Engineer: What surface does this minibinder cover on Petrotoga mobilis RuvA, a subunit of the Holliday junction branch migration complex?

The target is: MIRKINATIEDFEDEKVLIKIGVLTLEAYPSLNVIRYFKKGDQYEFFASLEISEWNTSLYIFKDKIERDVFESLKKVSKIGPRIASKILRKTDAEEFIQMINSQDTALLSSLPGIGKKTAERLISELSNSFSAYSTGADTQSYGNNNLKEAIEALETLGFQRYEIMKVIGQLDLEDLKTEEIIKECLTRL

The starting binder is: SYIDRVFGENEEILREHERDPGDPRIIRKLIKGLVFMLRYRKRLPKRLSDRFRRVFRRFIRALQRIFGKNQ

Predicted structure:
Amino acid sequence: MIRKINATIEDFEDEKVLIKIGVLTLEAYPSLNVIRYFKKGDQYEFFASLEISEWNTSLYIFKDKIERDVFESLKKVSKIGPRIASKILRKTDAEEFIQMINSQDTALLSSLPGIGKKTAERLISELSNSFSAYSTGADTQSYGNNNLKEAIEALETLGFQRYEIMKVIGQLDLEDLKTEEIIKECLTRL
Amino acid sequence: SYIDRVFGENEEILREHERDPGDPRIIRKLIKGLVFMLRYRKRLPKRLSDRFRRVFRRFIRALQRIFGKNQ
């Protein structure tokens, strides 16, 4: 099993990247962060997954360990193979995908390529436990805090100053309120 | 797609607001639509980025008229 590859990016093609290792040039399917941050002609260390089946061999490369970890979890879900898992992670940041699962956002998951409503519900069901370790950080333990962060961002976008928002928030019991409820409570007092 | 459908629904909310600006049910829909658009603004297909910006700006303006400091 190949875990890491130190290689030079030779070219980006449609869904693939060509990477050079000594005398070998390999085709690989890149993650979103490889596409966003890595440049043709430069040498990088990639996280990797080599997927071998009876009739297929495909190489998948990632910038971050979290991208590869999410890929490995995705490909274990019923009806999700390595190719679909790779396609999802080329369209969606891995940390944002974890948030979609942990917030049970069936609607947004259904917008991903090859993902219908039933598949989105299965993704939530099968991945929520695996992804809970990532959300024991700030996001899940700060569930009310995450809702508060979203509410503050929304209010700032509407033109209110942070000091005005924080003054109102300090007057409220926001425990167990959803983002929309926090926004509404603040708007009535601003 | 789902995102295309949601944009259609958000555009209809804006039309409902123009017809009845003070309806509390419409105000709740505007707030919910704003939160949705803030959550997903980074993940839009390029073909929808212009449509997103137009709808997002209109939602902001609608809520600012309702709740802004005389703006």

Analyst: Its second and third helices cover a mostly helical patch, where target Ala154, Thr157, Leu158, Ile183 and Leu187 lie among the charged Glu150, Glu153, Glu180 and Lys184. All structures and outcomes here are computed predictions, not experimental measurements.

Engineer: With that binder as the baseline, what about Val6 to Ile, Arg53 to Tyr and Phe56 to Leu?

Analyst: The prediction is about level. Only Phe56 has a steady contact beforehand, with target Thr157. The candidate's placement is uncertain, and the baseline stays.

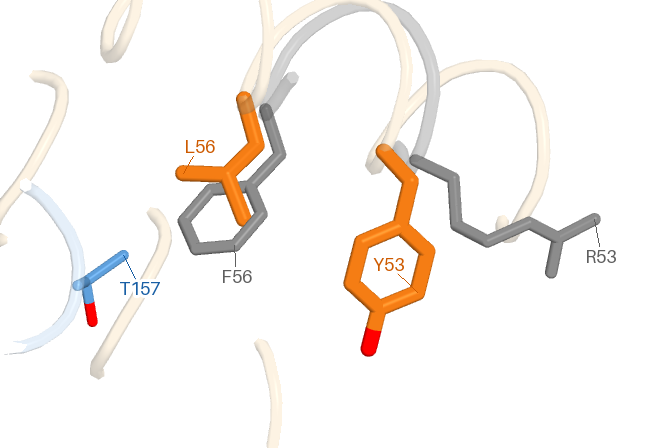
Phe56 to Leu and Arg53 to Tyr with target Thr157, showing old side chains in gray, new in orange and target residues in blue. Dashes in these pictures mark polar contacts in a single prediction; the discussion ignores those that don't recur across predictions.

Engineer: Arg43 to His and Lys69 to Arg?

Analyst: No appreciable predicted change, so neither is kept. Unlike arginine, His43 engages target Asn33, Arg36, Tyr37 and Asp93, while loop position 69 still only grazes the surface. Losing Arg41's salt bridge to target Glu153 may offset the additions.

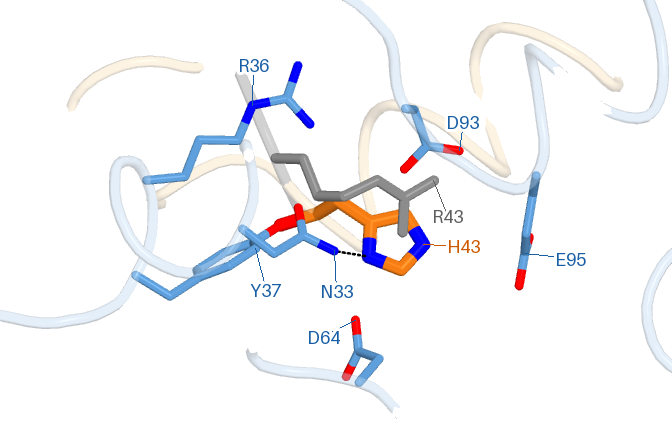
Arg43 to His with target Asn33, Arg36, Tyr37 and Asp93.

Engineer: How do Ile31 to Val and Ile60 to Thr fare?

Analyst: They underperform in silico. In the baseline, Ile31 on helix 2 rests against target Glu180, Ile183 and Lys184, and Ile60 on helix 3 against target Thr157. No reliable pose emerges, but both substitutions remove nonpolar surface, which may loosen packing.

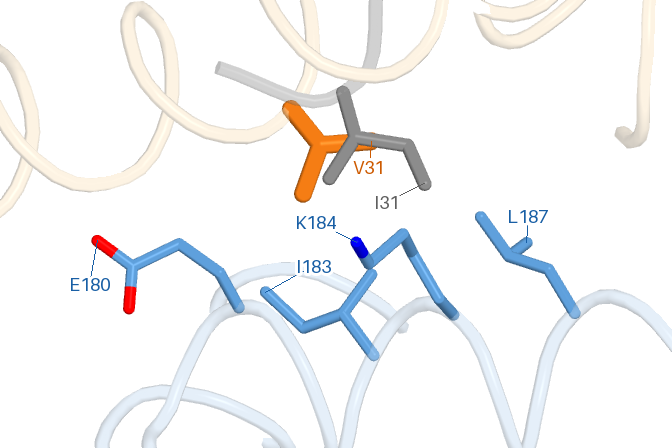
Ile31 to Val with target Glu180, Ile183, Lys184 and Leu187.

Engineer: Ile31 to Trp, Tyr40 to His and Arg41 to Tyr?

Analyst: A predicted loss, with the new contacts unresolved. Tryptophan may crowd Ile31's site, and tyrosine cannot reproduce Arg41's salt bridge. Tyr40 has no steady contact to lose.

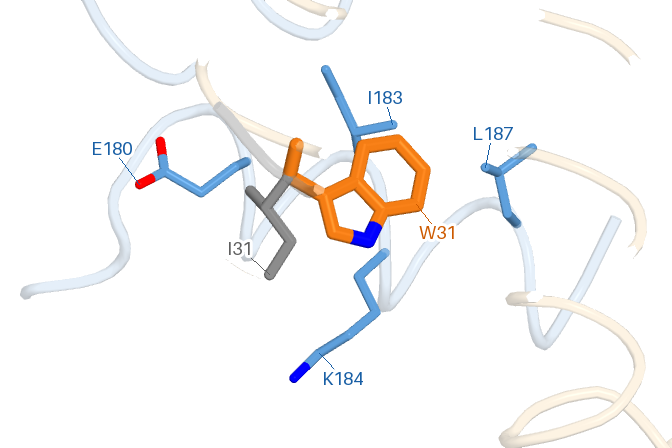
Ile31 to Trp with target Glu180, Ile183, Lys184 and Leu187.

Engineer: Arg41 to Asn and Lys42 to His?

Analyst: This candidate roughly ties in silico and is set aside. Its pose is uncertain, but Lys42 has no steady partner beforehand, and the tie suggests Arg41's bridge to target Glu153 is dispensable.

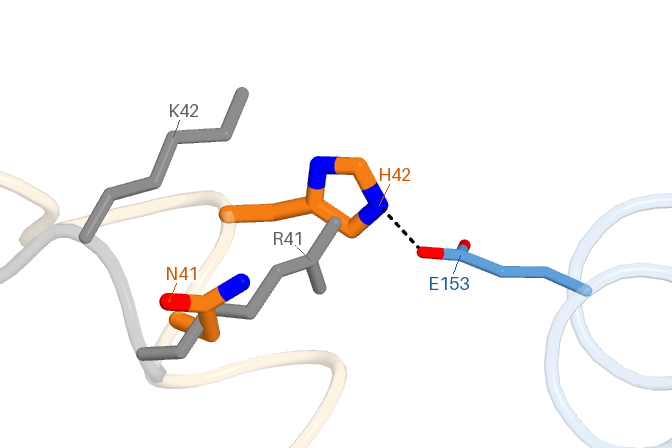
Arg41 to Asn and Lys42 to His with target Glu153.

Engineer: What about Val35 to Asn and Lys69 to Tyr?

Analyst: The pair underperforms in silico and cannot be placed confidently. Val35 lies against target Thr179 and Glu180, where polar asparagine may be costly to bury. Lys69 only brushes target Phe160 and Glu164, though its substitution could also contribute.

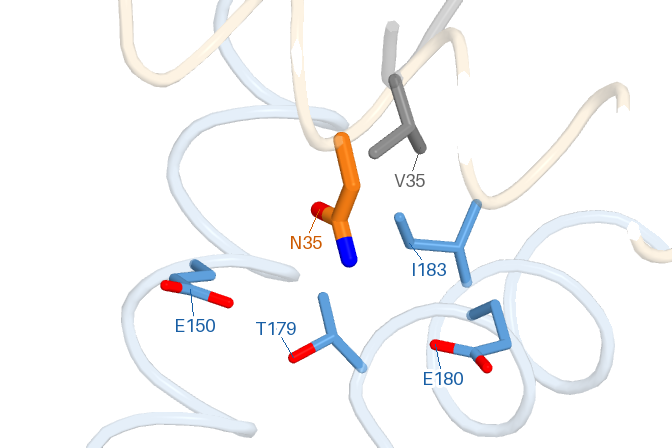
Val35 to Asn with target Glu150, Thr179, Glu180 and Ile183.

Engineer: Ile3 to Val, Leu34 to Val and Phe67 to Ile?

Analyst: These give a predicted loss. Ile3 has no steady contact, but Leu34 covers target Leu158 and Phe67 covers target Leu187. Smaller side chains may fall short of those leucines, although there is no dependable pose to check.

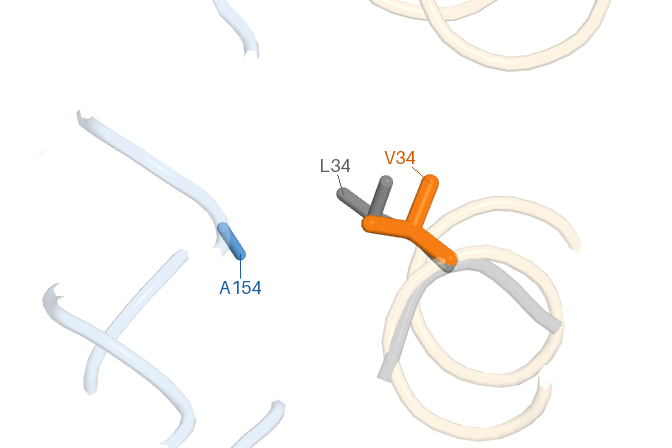
Leu34 to Val with target Ala154.

Engineer: Phe7 to Leu and Ile13 to Thr?

Analyst: This candidate outperforms in silico and becomes the baseline. Neither helix 1 position steadily touches the target before or after, so their contacts do not explain it. The binder shifts, bringing Tyr2 to target Met100 and Arg5 to target Leu108 and Ser111, while Arg41's bridge disappears.

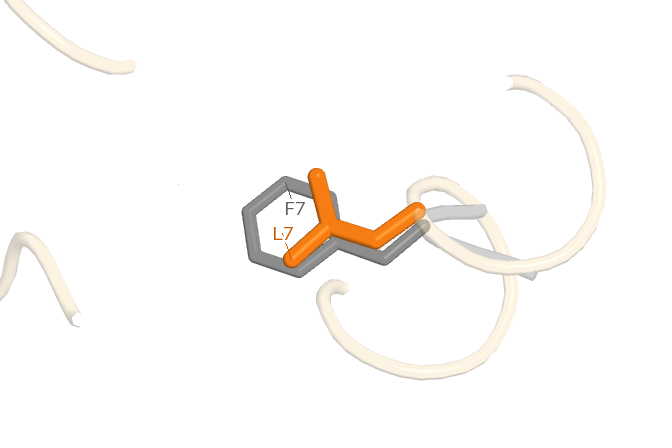
Phe7 to Leu, with no target residue close enough to draw.

Engineer: Val35 to Lys, Arg43 to Thr and Ile60 to Leu?

Analyst: A large predicted loss, without a trustworthy pose. Lysine may bury a charge at Val35's packing site. However, Arg43 hydrogen-bonds to target Gln99 in this baseline and Ile60 meets target Thr157 and Leu158, so any of the substitutions could matter.

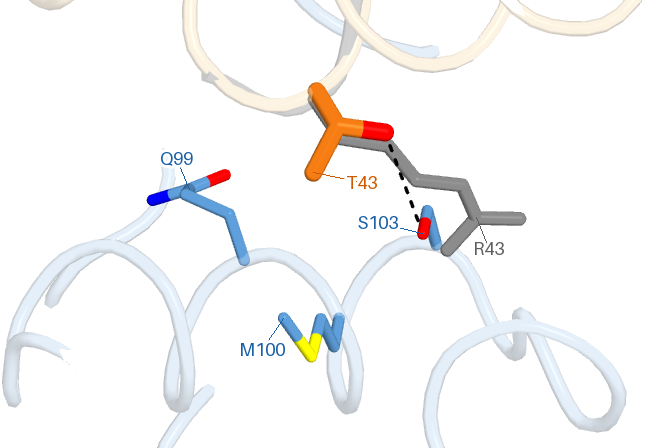
Arg43 to Thr with target Gln99, Met100 and Ser103.

Engineer: How about Pro24 to Glu, Leu34 to Phe and Phe67 to Tyr?

Analyst: They bring a predicted gain, and all carry forward. On helix 2, Glu24 forms a salt bridge with target Lys184, where proline has no steady contact. Phe34 extends beyond target Leu158 to Ala154 and Thr157, while Tyr67 retains target Leu187. Charge pairing and fuller packing plausibly both help, though the pose also shifts.

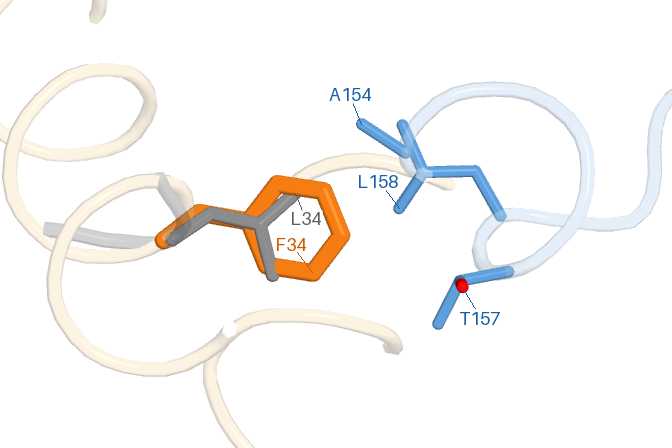
Leu34 to Phe with target Ala154, Thr157 and Leu158.

Engineer: Tyr2 to Asp and Arg39 to Lys?

Analyst: That underperforms the new baseline in silico. Arg39 bridges to target Glu150 and Glu180 and hydrogen-bonds to target Thr179, whereas lysine keeps only the Glu150 bridge. Arginine's broad guanidinium group probably serves this network better. Position 2 has no steady contact either way.

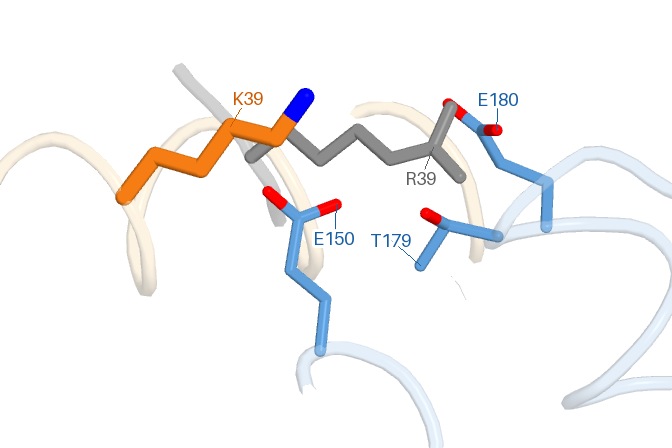
Arg39 to Lys with target Glu150, Thr179 and Glu180.

Engineer: Arg28 to Asp, Lys32 to Ala and Phe56 to Leu?

Analyst: A predicted gain makes this the baseline. Arg28 on helix 2 puts a positive charge beside target Lys184, and aspartate turns that repulsion into a salt bridge. This is a likely cause, though not an isolated one. Position 32 still skims target Glu180, and Leu56 gives up target Thr157.

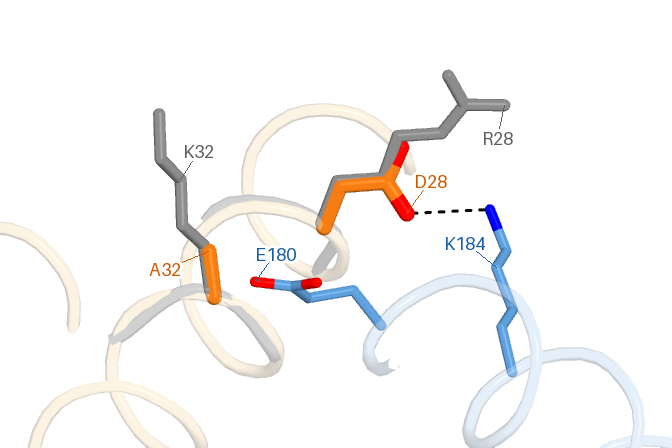
Arg28 to Asp and Lys32 to Ala with target Glu180 and Lys184.

Engineer: Asp20 to Asn, Phe59 to Tyr and Lys69 to Ala?

Analyst: Essentially unchanged in silico, so the baseline holds. Positions 20 and 59 stay off the interface. Ala69 still meets target Phe160 but loses lysine's current salt bridge to target Glu164, suggesting that bridge adds little.

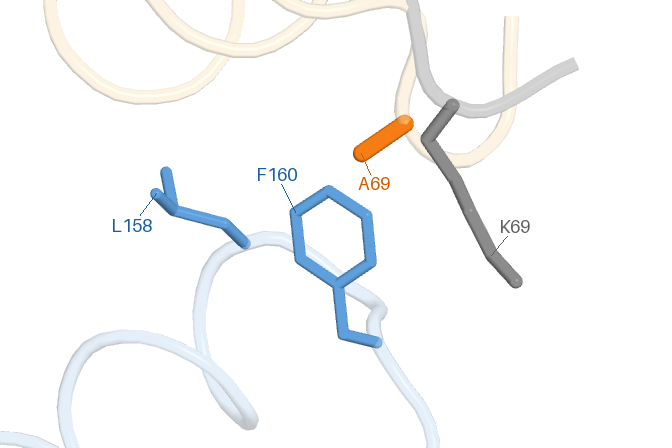
Lys69 to Ala with target Leu158 and Phe160.

Engineer: Leu44 to Tyr and Lys69 to Ile?

Analyst: These loop substitutions outperform in silico and are both kept. Ile69 trades the salt bridge for packing against target Leu158 and Phe160, which plausibly suit its branched hydrocarbon. Tyr44 newly grazes target Glu95 and may share the credit.

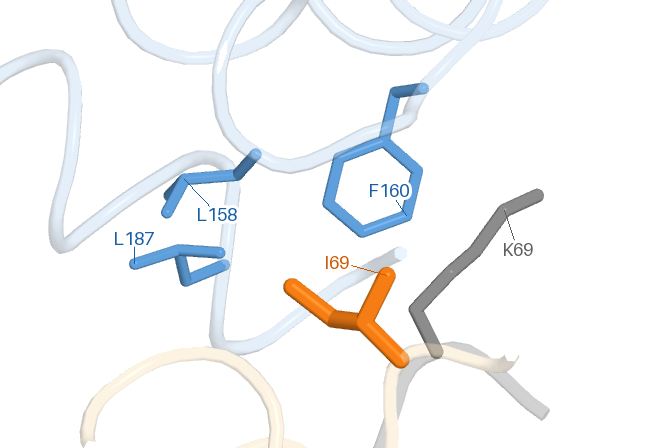
Lys69 to Ile with target Leu158, Phe160 and Leu187.

Engineer: Ile31 to Tyr and Phe34 to Tyr?

Analyst: The predicted loss is large. Tyr31 adds target Leu187 to isoleucine's contacts, while Tyr34 hydrogen-bonds to the backbone of target Ala154 but leaves Thr157. The extra bulk may displace the binder, since Glu24 loses its bridge and Ile69 loses target Leu158.

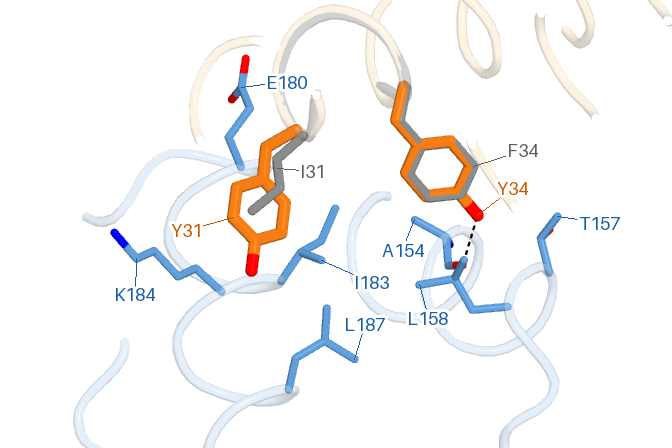
Ile31 to Tyr and Phe34 to Tyr with target Ala154, Thr157, Leu158, Ile183 and Leu187.

Engineer: Ala32 to Tyr, Arg43 to His and Tyr67 to Trp?

Analyst: The candidate underperforms in silico. Tyr32 settles against target Glu180, His43 moves from near target Glu95 to target Leu32 and Arg36, and Trp67 keeps target Leu187. The pose shifts, but these contacts offer no clear explanation.

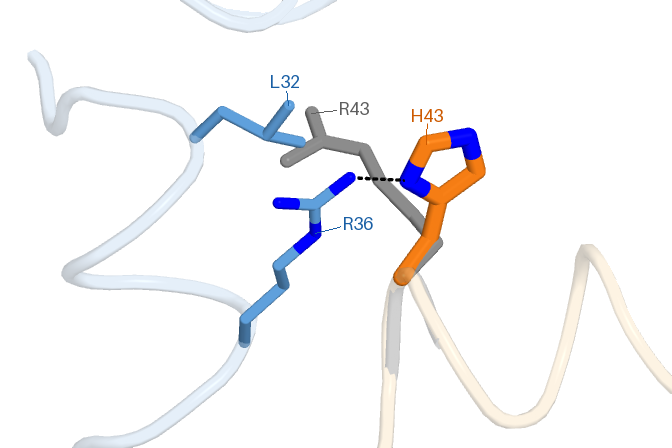
Arg43 to His with target Leu32 and Arg36.

Engineer: Which design ranks highest overall?

Analyst: The baseline carrying Leu7, Thr13, Glu24, Asp28, Ala32, Phe34, Tyr44, Leu56, Tyr67 and Ile69. It shows a large predicted gain over the start, with a confidently modelled interface.

Its sequence is: SYIDRVLGENEETLREHERDPGDERIIDKLIAGFVFMLRYRKRYPKRLSDRFRRVLRRFIRALQRIYGINQ

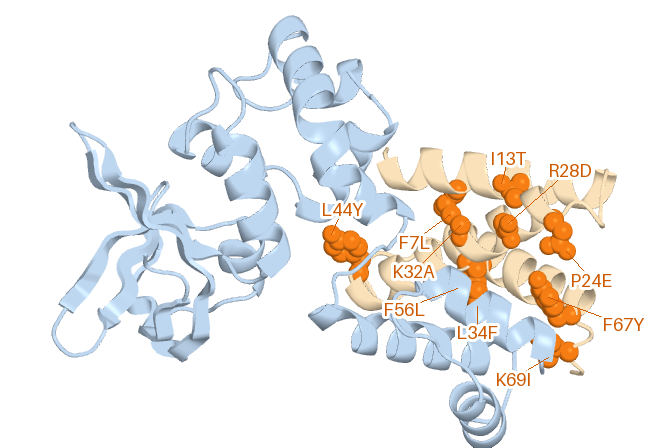
The final complex, with the target pale blue, the binder pale orange and side chains that differ from the start as orange spheres.

Engineer: What does this target want from a binder?

Analyst: The predictions favor a fitted hydrophobic core. On helix 2, that means Ile31 against target Ile183, Val35 against target Thr179, and Phe34 and Leu38 over target Ala154. On helix 3, Ile60 and Leu63 cover target Thr157 and Leu158, Gln64 hydrogen-bonds to the latter's backbone, and Tyr67 covers target Leu187. Nonpolar Ile69 extends the packing to target Phe160.

Around that core, they favor complementary charges: acids at binder positions 24 and 28 for target Lys184, and arginine at 39 for target Glu150.

They lean against a positive charge at 28, smaller or aromatic residues at 31, valine or tyrosine at 34, polar residues at 35, and threonine or leucine at 60. Because the substitutions come in groups, each preference remains an inference.